The target is an ABM domain-containing protein from Apilactobacillus.

Target sequence: MENQISMTFGSNQILNKIRKQHPDVKLSLFKNGDDQYQIVDFSGNHNIFKNPITFNVLKNHNFTEKFEFVNYSYFNLSEDDQKIFDASIEKMDNDAELDNMISFVILKETVNRKRTVLMTTWHDYFDFNNWKKRNDFLNLAEMSLNYKRA

Starting antibody Fv, heavy (HC) and light (LC) chains each numbered sequentially: VH: QVQLQQSGPRLVRPSQTLSLTCAISGDSLTSKGQRWSWIRQSPSRGLEWLGRTRLAWWGGDDYAVSVKSRITVNPDTSRNQFTLQLNSVTPEDTALYYCARLLLTGEQLFGYFDYWGQGTLVTVSS VL: QSALTQPASVSGSPGQSITISCTGTSSDVGLGEGVSWYQQHPDKAPKVLLYEVSKRPSGVSSRFSGSKSGNTASLTISGLQAEDQADYHCSSRYYPFTWVFGGGTKLTVL

The predicted pose of the binder on its target:
Amino acid sequence: MENQISMTFGSNQILNKIRKQHPDVKLSLFKNGDDQYQIVDFSGNHNIFKNPITFNVLKNHNFTEKFEFVNYSYFNLSEDDQKIFDASIEKMDNDAELDNMISFVILKETVNRKRTVLMTTWHDYFDFNNWKKRNDFLNLAEMSLNYKRA
Amino acid sequence: QVQLQQSGPRLVRPSQTLSLTCAISGDSLTSKGQRWSWIRQSPSRGLEWLGRTRLAWWGGDDYAVSVKSRITVNPDTSRNQFTLQLNSVTPEDTALYYCARLLLTGEQLFGYFDYWGQGTLVTVSS
Amino acid sequence: QSALTQPASVSGSPGQSITISCTGTSSDVGLGEGVSWYQQHPDKAPKVLLYEVSKRPSGVSSRFSGSKSGNTASLTISGLQAEDQADYHCSSRYYPFTWVFGGGTKLTVL
């Protein structure tokens, strides 16, 4: 995973067309609970997408594309809540095992730079949900988005 | 022709749960690319998007931060309708409540609310 | 308050052009490409006029046009008519699947 990732959203047909147009870039396709699609470039910002959402990678904890489920938790934190978040991330970074979590990544939007995103990767929803229930700091998230590999 | 028909009480007492129903005709709750939402309107806050639910149980729900601790939106696919439940209401929840369909457009899943229910004025008062 | 700022009211005479602004009120919200505009007459639900900044759904008059520059979107109504007297609301996508509205603008046709 490089210093940036980029993504966009669309129909399955449109996003697969983008994938075919850029065979030299590994683009990963995901869907949410409403069969709406997201395509992600985890290898950088190759300026492929006309209207990307782009993130700076602030922390990478063992990221691998070998996962089937991903959660994006969006935070817009006060100074006090930021301290809670930072302490929780430090604990996760020092933990030898994170239950069944495959990896986590801390992202910062390049636009609206106050929003921080915790990206966590899993084999399935149940592993994520079990971990979520044990981690109260996730209640500070303003938005949580779930995707499965398409 | 798509129509959204709302039902529910007009008066709710403080601390109780506000419950509204939106029945859909001319379309399906499960139509691909459609998103079914609740929106409210008051003189002090104007239009305020409240939230929606996803159809897949693993997909999670999307709620506005201002109400997310108190709100639930539930689909009922068998009756082609969806409900709003807002717990622990106060007089500040007095508003005209709408259900609406979000029509998604474009490569970025942009959209707009193209069909609206008739509105239900809910007063929260003792 | 609203994440999008609109003037509380604007006025114009029949035949004139008027413009209503919509500005993101914080660096967290900002206006993206998904800006929409709604017209609302008294006792009626809002009706979409524009989406994706400047696109008009079928049946919406070409008198309604839209633009965006930086963090400010604009709705322009040309050839103002008495029936244009209404409230006007902007909206934008906030998170990938959430929406925010401006506070609304009351247009009075003089």

All structures and binding outcomes here were computed, not measured.

## Round 1

The edits were HC W58Y + G59A + E107L. W58 lay against target N32, G33, Y125 and N146–K148, G59 grazed that patch, and E107 shared a backbone hydrogen bond with target G10. Introducing them sharply lowered predicted affinity. No reliable pose emerged to show which edit was responsible.

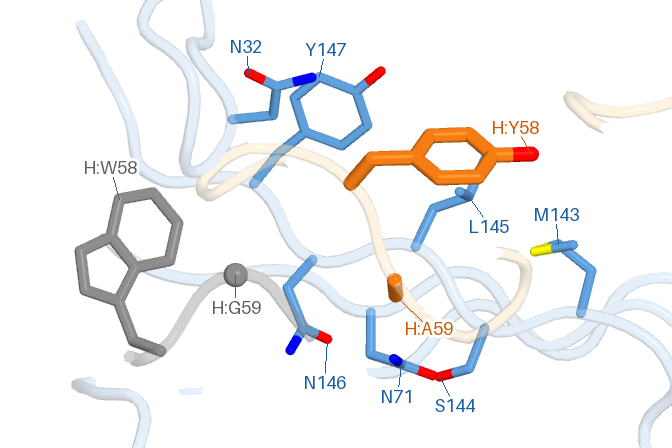
HC W58Y + G59A overlaid on the earlier pose, with old side chains gray, new ones orange, and target residues, including N32 and N146, blue. Each close-up shows one of several predicted models, with close polar atoms joined by dashes; the text follows the consensus of the predictions, so the two can differ.

## Round 2

Next came HC R52N + E107M and LC R93K. R52 formed a salt bridge with target D34, E107 bonded to target G10, and R93 had no stable contact. With these in place, the binder was predicted to bind much worse. It had no settled pose; losing the salt bridge may have contributed.

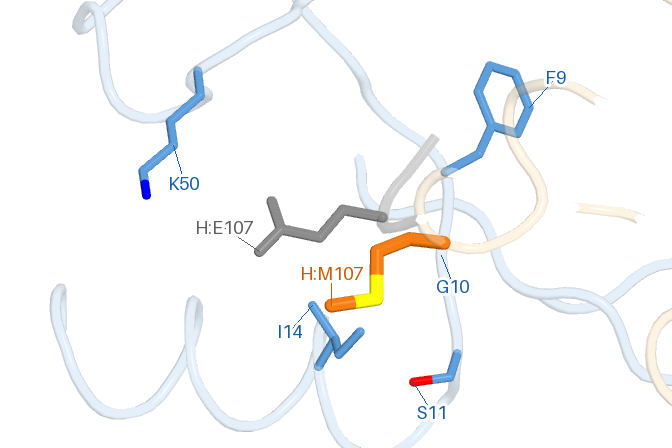
HC E107M overlaid on the earlier pose, near target F9, G10 and K50.

## Round 3

HC W58Y alone replaced the tryptophan lying against target N32, Y125 and N146–K148. The variant's modelled grip was far looser. Its placement was uncertain, but tyrosine probably cannot cover the surface that the larger indole does. This edit alone could explain round 1.

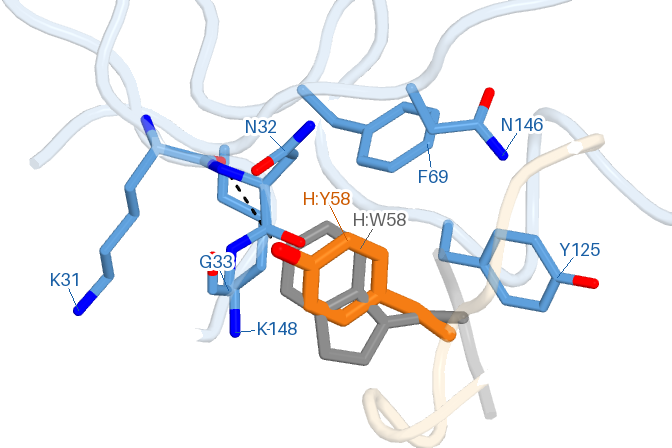
HC W58Y with target N32, Y125, N146 and K148.

## Round 4

This round combined HC R35Y + A56Q + Q108N. R35 contacted target D34 and Q36, A56 sat on target G33, and Q108 hydrogen-bonded to target N51. Introducing the three greatly raised predicted affinity, and they entered the baseline.

Y35 bonded to the backbone of target D35, and Q56 stayed on target G33. N108 used its backbone to bond with target T8 and F9 while packing against N51 and I53. HC G59 also gained backbone bonds to target N32 and N146. The shorter asparagine may let CDR-H3 settle along the target strand, though no edit can be credited separately.

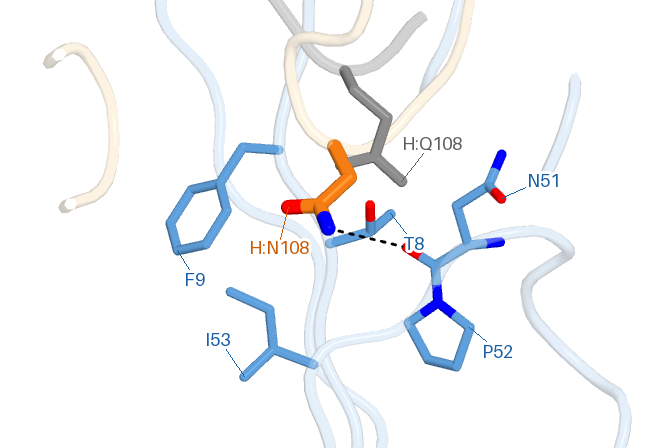
HC Q108N with target T8, F9, N51 and I53.

## Round 5

LC F97Q replaced a ring touching target F9, Q36 and Y147. With it in place, predicted binding was about the same, and the baseline stood. Glutamine hydrogen-bonded to target Q36 and leaned on L145, perhaps offsetting the lost aromatic packing.

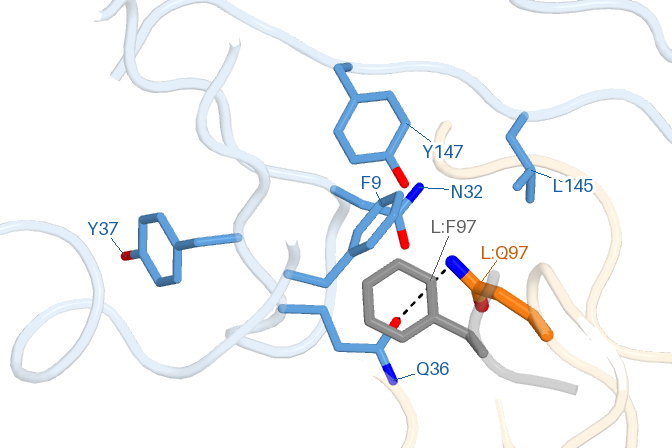
LC F97Q with target F9, Q36, L145 and Y147.

## Round 6

LC D28Y changed a residue that only brushed target K114 and R115. The modelled grip was no tighter or looser, and the edit was dropped. Tyrosine merely skimmed target N112 and R113, suggesting a peripheral position.

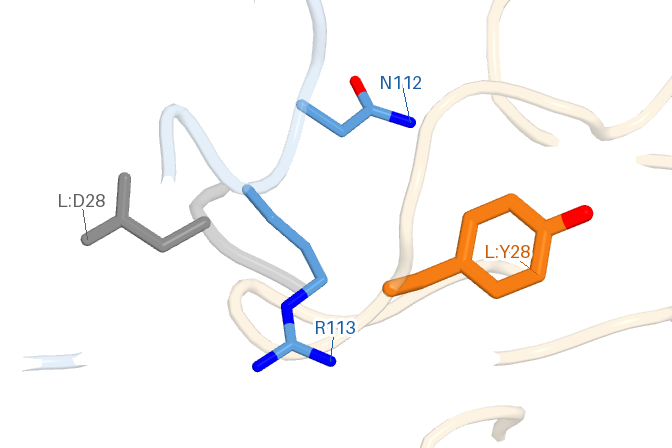
LC D28Y near target N112 and R113, with the old binder overlaid on the new pose.

## Round 7

In HC K32N + R52Q + L55D, the lysine had rested on target D35, the arginine had grazed target Q36, and the leucine had no regular partner. Introducing these lowered predicted affinity substantially.

HC N32 scarcely reached target D35, Q52 made no lasting contact, and HC G59 lost its bond to target N146. Removing two positive charges and adding a negative one probably suits the target's acidic D34–D35 pair poorly.

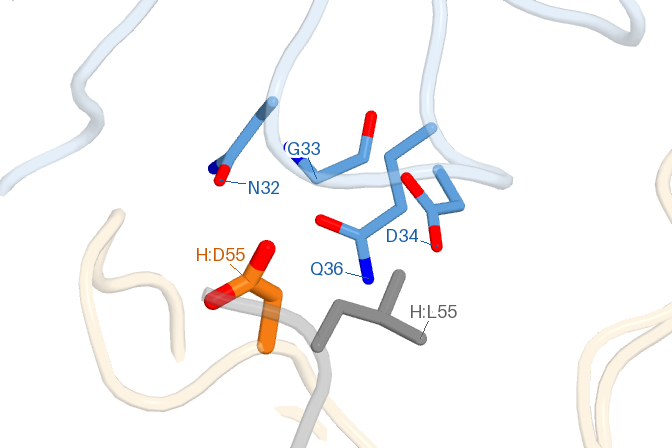
HC L55D with target N32, G33, D34 and Q36.

## Round 8

HC F110L came with LC G30E + Y94V. F110 lay against target N51, G30 had no stable contact, and Y94 brushed target R115. With these in place, the binder was expected to bind far worse.

E30 picked up target N112, but V94 touched nothing consistently, and HC L110 and N108 both lacked the earlier packing on target N51. The two aromatic rings may help support their loops.

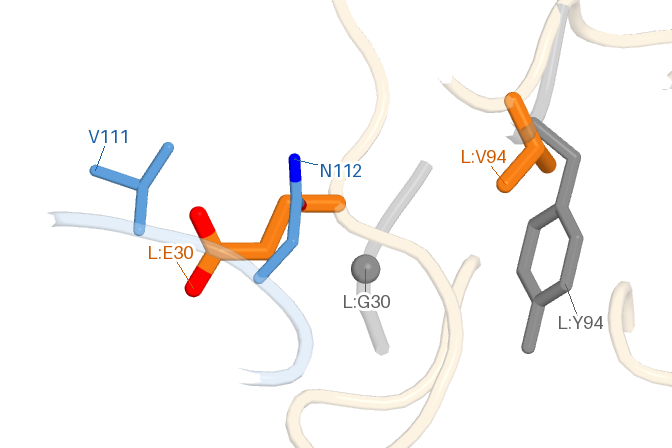
LC G30E + Y94V near target V111 and N112, with the old binder overlaid on the new pose.

## Round 9

The edits were HC G33R + L109G and LC G30R. HC G33 bonded through its backbone to target D35, L109 covered target F9 and G10, and G30 had no regular partner. The predicted grip was much looser. No dependable pose resulted; lost leucine packing or crowding by an arginine could be responsible.

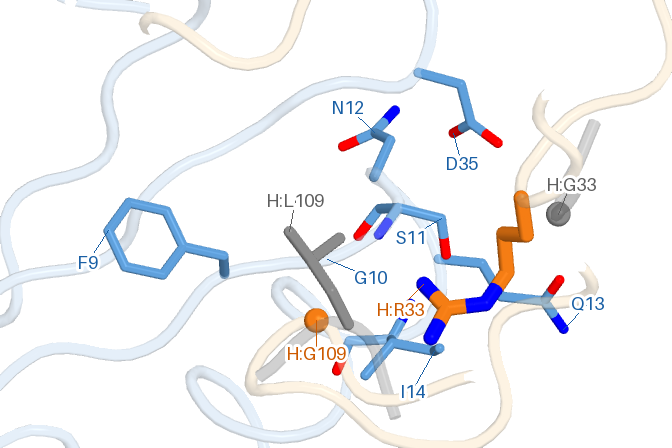
HC G33R + L109G overlaid on the earlier pose, near target F9, G10 and D35.

## Round 10

HC Q34G + G59S accompanied LC P96A. Q34 had no stable contact, G59 bonded to target N32 and N146, and P96 nestled against target F9, Y74 and L145. Introducing them lowered predicted affinity.

S59 added hydrogen bonds to target G33 and D34, but A96 retained only target F9, and HC D62 sat close to the like-charged target D34. Lost packing and repulsion may have outweighed the new bonds.

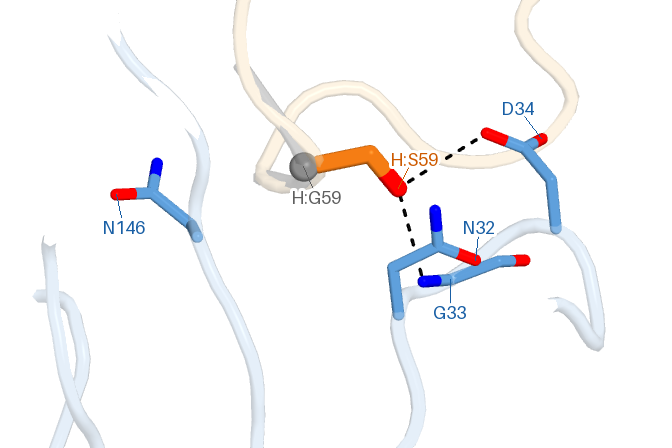
HC G59S with target N32, G33, D34 and N146.

## Round 11

HC W58V was combined with LC Y94Q + F97S. W58 occupied its patch around target Y125 and N146, Y94 grazed target R115, and F97 touched target F9, Q36 and Y147. With these in place, modelled binding was far worse. The binder could not be placed reliably. Given round 3, losing the indole is the likeliest cause.

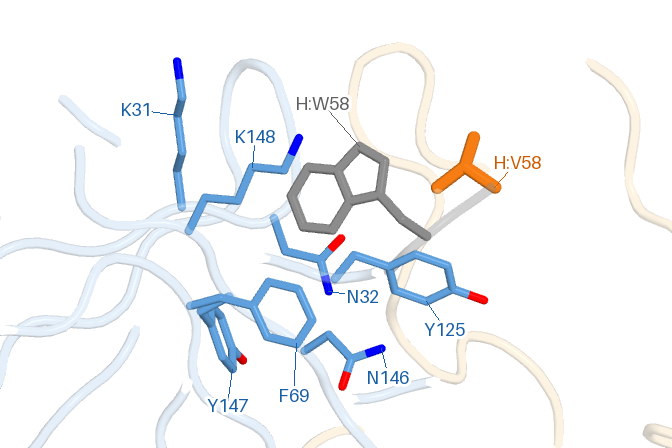
HC W58V overlaid on the earlier pose, near target N32, Y125 and N146–K148.

## Round 12

Next were HC G106M + E107H and LC S27E. G106 and S27 lightly touched target I14 and N112, respectively. E107 lay among target T8, I18 and F49 and bonded to the backbone of K50 and N51. The variant's computed grip was far looser. No clear pose emerged, but histidine may be unable to reproduce glutamate's bonds, and methionine may crowd the loop.

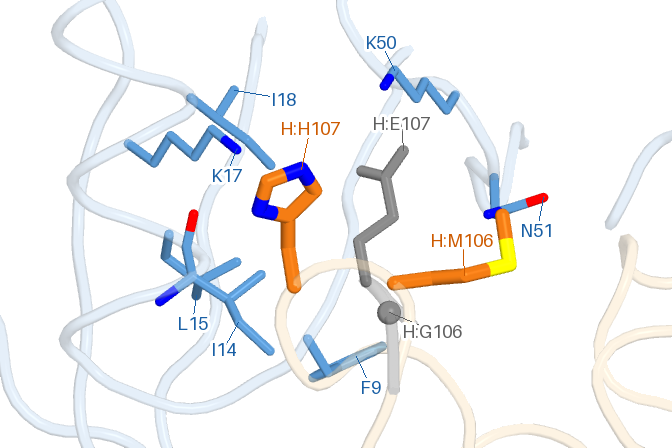
HC G106M + E107H overlaid on the earlier pose, near target I14, I18, K50 and N51.

## Round 13

LC R93K altered a residue just within reach of target I53. Introducing it left predicted affinity about level, and the baseline stayed. Lysine made no lasting contact. That tolerance points to the HC edits as the trouble in round 2, although the baseline then was different.

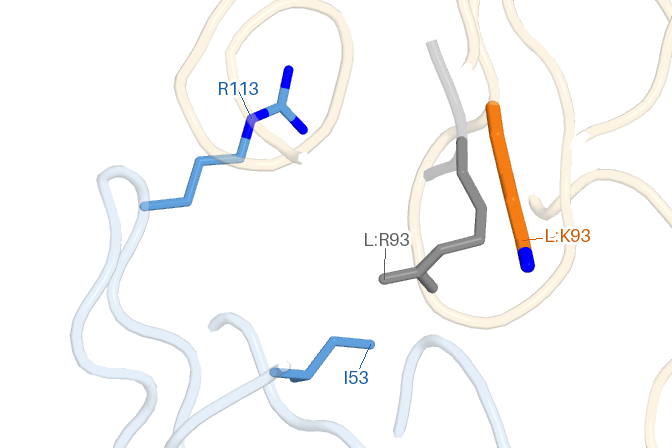
LC R93K with target I53 and R113.

## Round 14

HC N108Q + F110Y came with LC Y95L. N108 engaged target T8, F9, N51 and I53, and F110 touched target N51. Y95 lay against target Y74, R115 and M143 and hydrogen-bonded to E142. With these in place, the binder was predicted to bind worse.

Q108 bonded to target N51 but lost T8 and I53, Y110 only brushed target N51, and L95 gave up target E142 and M143. Any of these losses could have mattered.

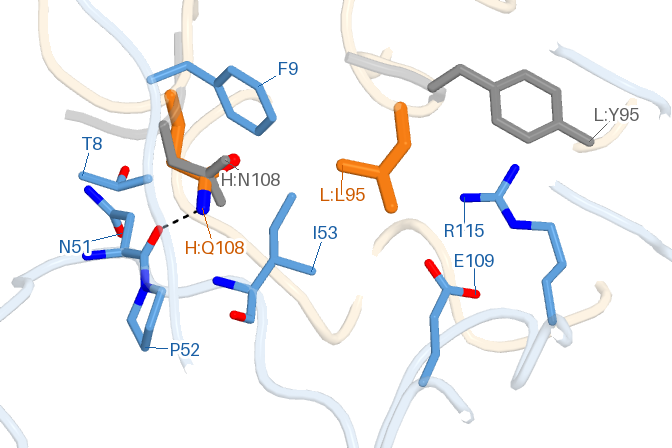
LC Y95L and HC N108Q with target T8, F9, N51, I53 and R115.

## Round 15

HC G59Q added a side chain where glycine's backbone bonded to target N32 and N146. The variant's predicted grip was tighter, and it became the baseline.

Q59 kept the bond to target N146 and traded the one to N32 for a side-chain hydrogen bond to D34. Elsewhere, HC E107 gained a bond to target N51, and LC T98 met target M143. Bridging two target segments plausibly helped. Serine made a similar bridge in round 10, where the accompanying edits may have masked any benefit.

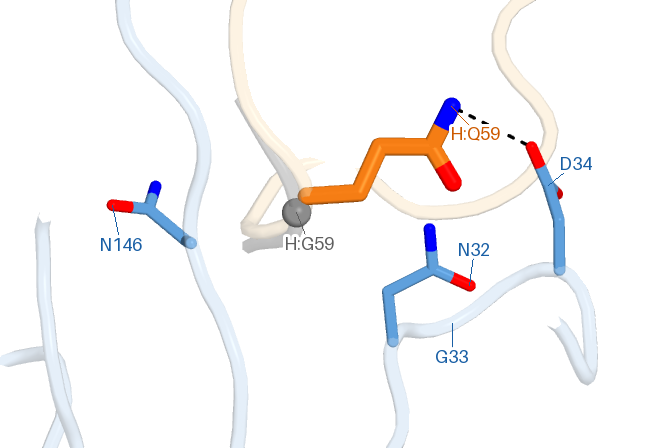
HC G59Q with target N32, G33, D34 and N146.

## Round 16

HC D61S was joined by LC P96K + F97V. D61 engaged target M143 and S144, P96 touched target F9, Y74 and L145, and F97 touched target F9 and Q36. Introducing these greatly lowered predicted affinity.

K96 gained a salt bridge to target E109 but left L145, while V97 shifted to target M143 and L145. S61 kept only its backbone bond to target S144, and HC Q59 lost its bond to target N146. The new charge pair apparently could not repay the disruption along that strand.

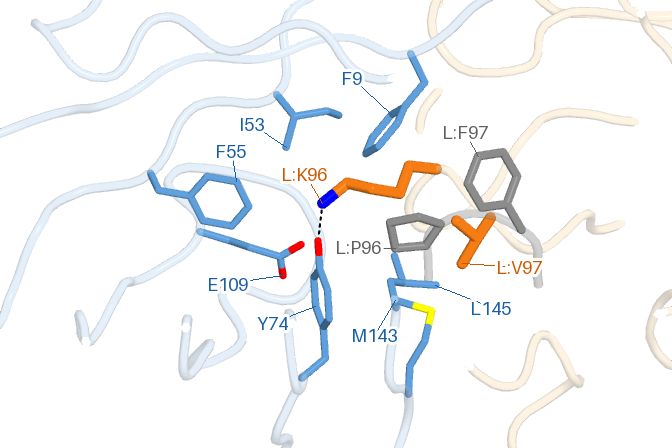
LC P96K + F97V with target F9, Y74, E109, M143 and L145.

## Round 17

HC L55Y enlarged a leucine resting on target D34. With it in place, modelled binding was much worse. Tyrosine still touched D34, so the local contacts do not explain the drop. Its bulk may have shifted the binder, since HC Y35, W58 and E107 each lost a contact, with target Q36, F69 and N51 respectively.

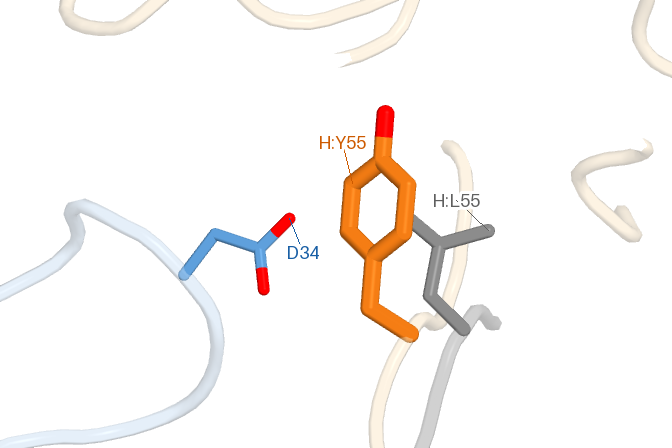
HC L55Y beside target D34.

## What the predictions favor

The best design came from round 15. It carried HC R35Y + A56Q + G59Q + Q108N and was predicted to bind far better than the start.

Final sequence: VH: QVQLQQSGPRLVRPSQTLSLTCAISGDSLTSKGQYWSWIRQSPSRGLEWLGRTRLQWWQGDDYAVSVKSRITVNPDTSRNQFTLQLNSVTPEDTALYYCARLLLTGENLFGYFDYWGQGTLVTVSS VL: QSALTQPASVSGSPGQSITISCTGTSSDVGLGEGVSWYQQHPDKAPKVLLYEVSKRPSGVSSRFSGSKSGNTASLTISGLQAEDQADYHCSSRYYPFTWVFGGGTKLTVL

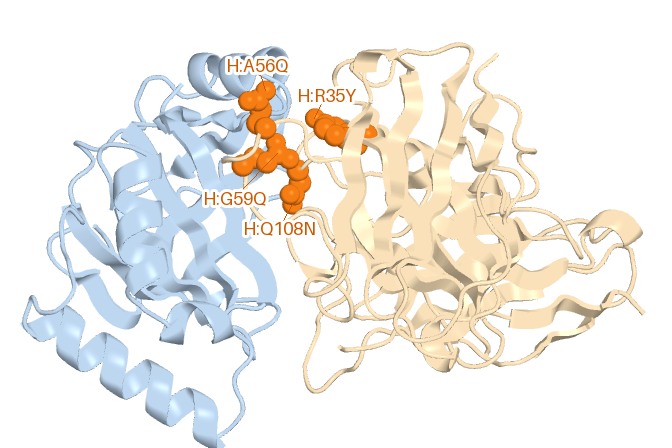
The final complex, with the target pale blue, the binder pale orange and side chains changed from the start as orange spheres.

The predictions most clearly favor tryptophan at HC 58, spread across target N32, Y125 and N146–K148, and glutamine at HC 59, linking target D34 to N146. Around the target's acidic D34 and D35, they favor positive HC K32 and R52 together with leucine at HC 55.

Other preferences rest on combined edits and are less certain. HC Y35, Q56 and N108 helped as a set. In CDR-H3, the favored arrangement has E107 bonding to the backbone of target K50 and N51, compact N108 along target T8 and F9, and hydrophobic L109 and F110 alongside. Near target Y74 and E142–L145, it has hydrogen-bonding HC D61, aromatic LC Y95 and closely packed LC P96.

LC 28, 93 and 97 each tolerated a substitution without predicted gain. The predictions argue against shrinking HC W58, putting tyrosine at HC 55, making the binder more negative near target D34, or giving up established packing and backbone bonds for a new polar contact.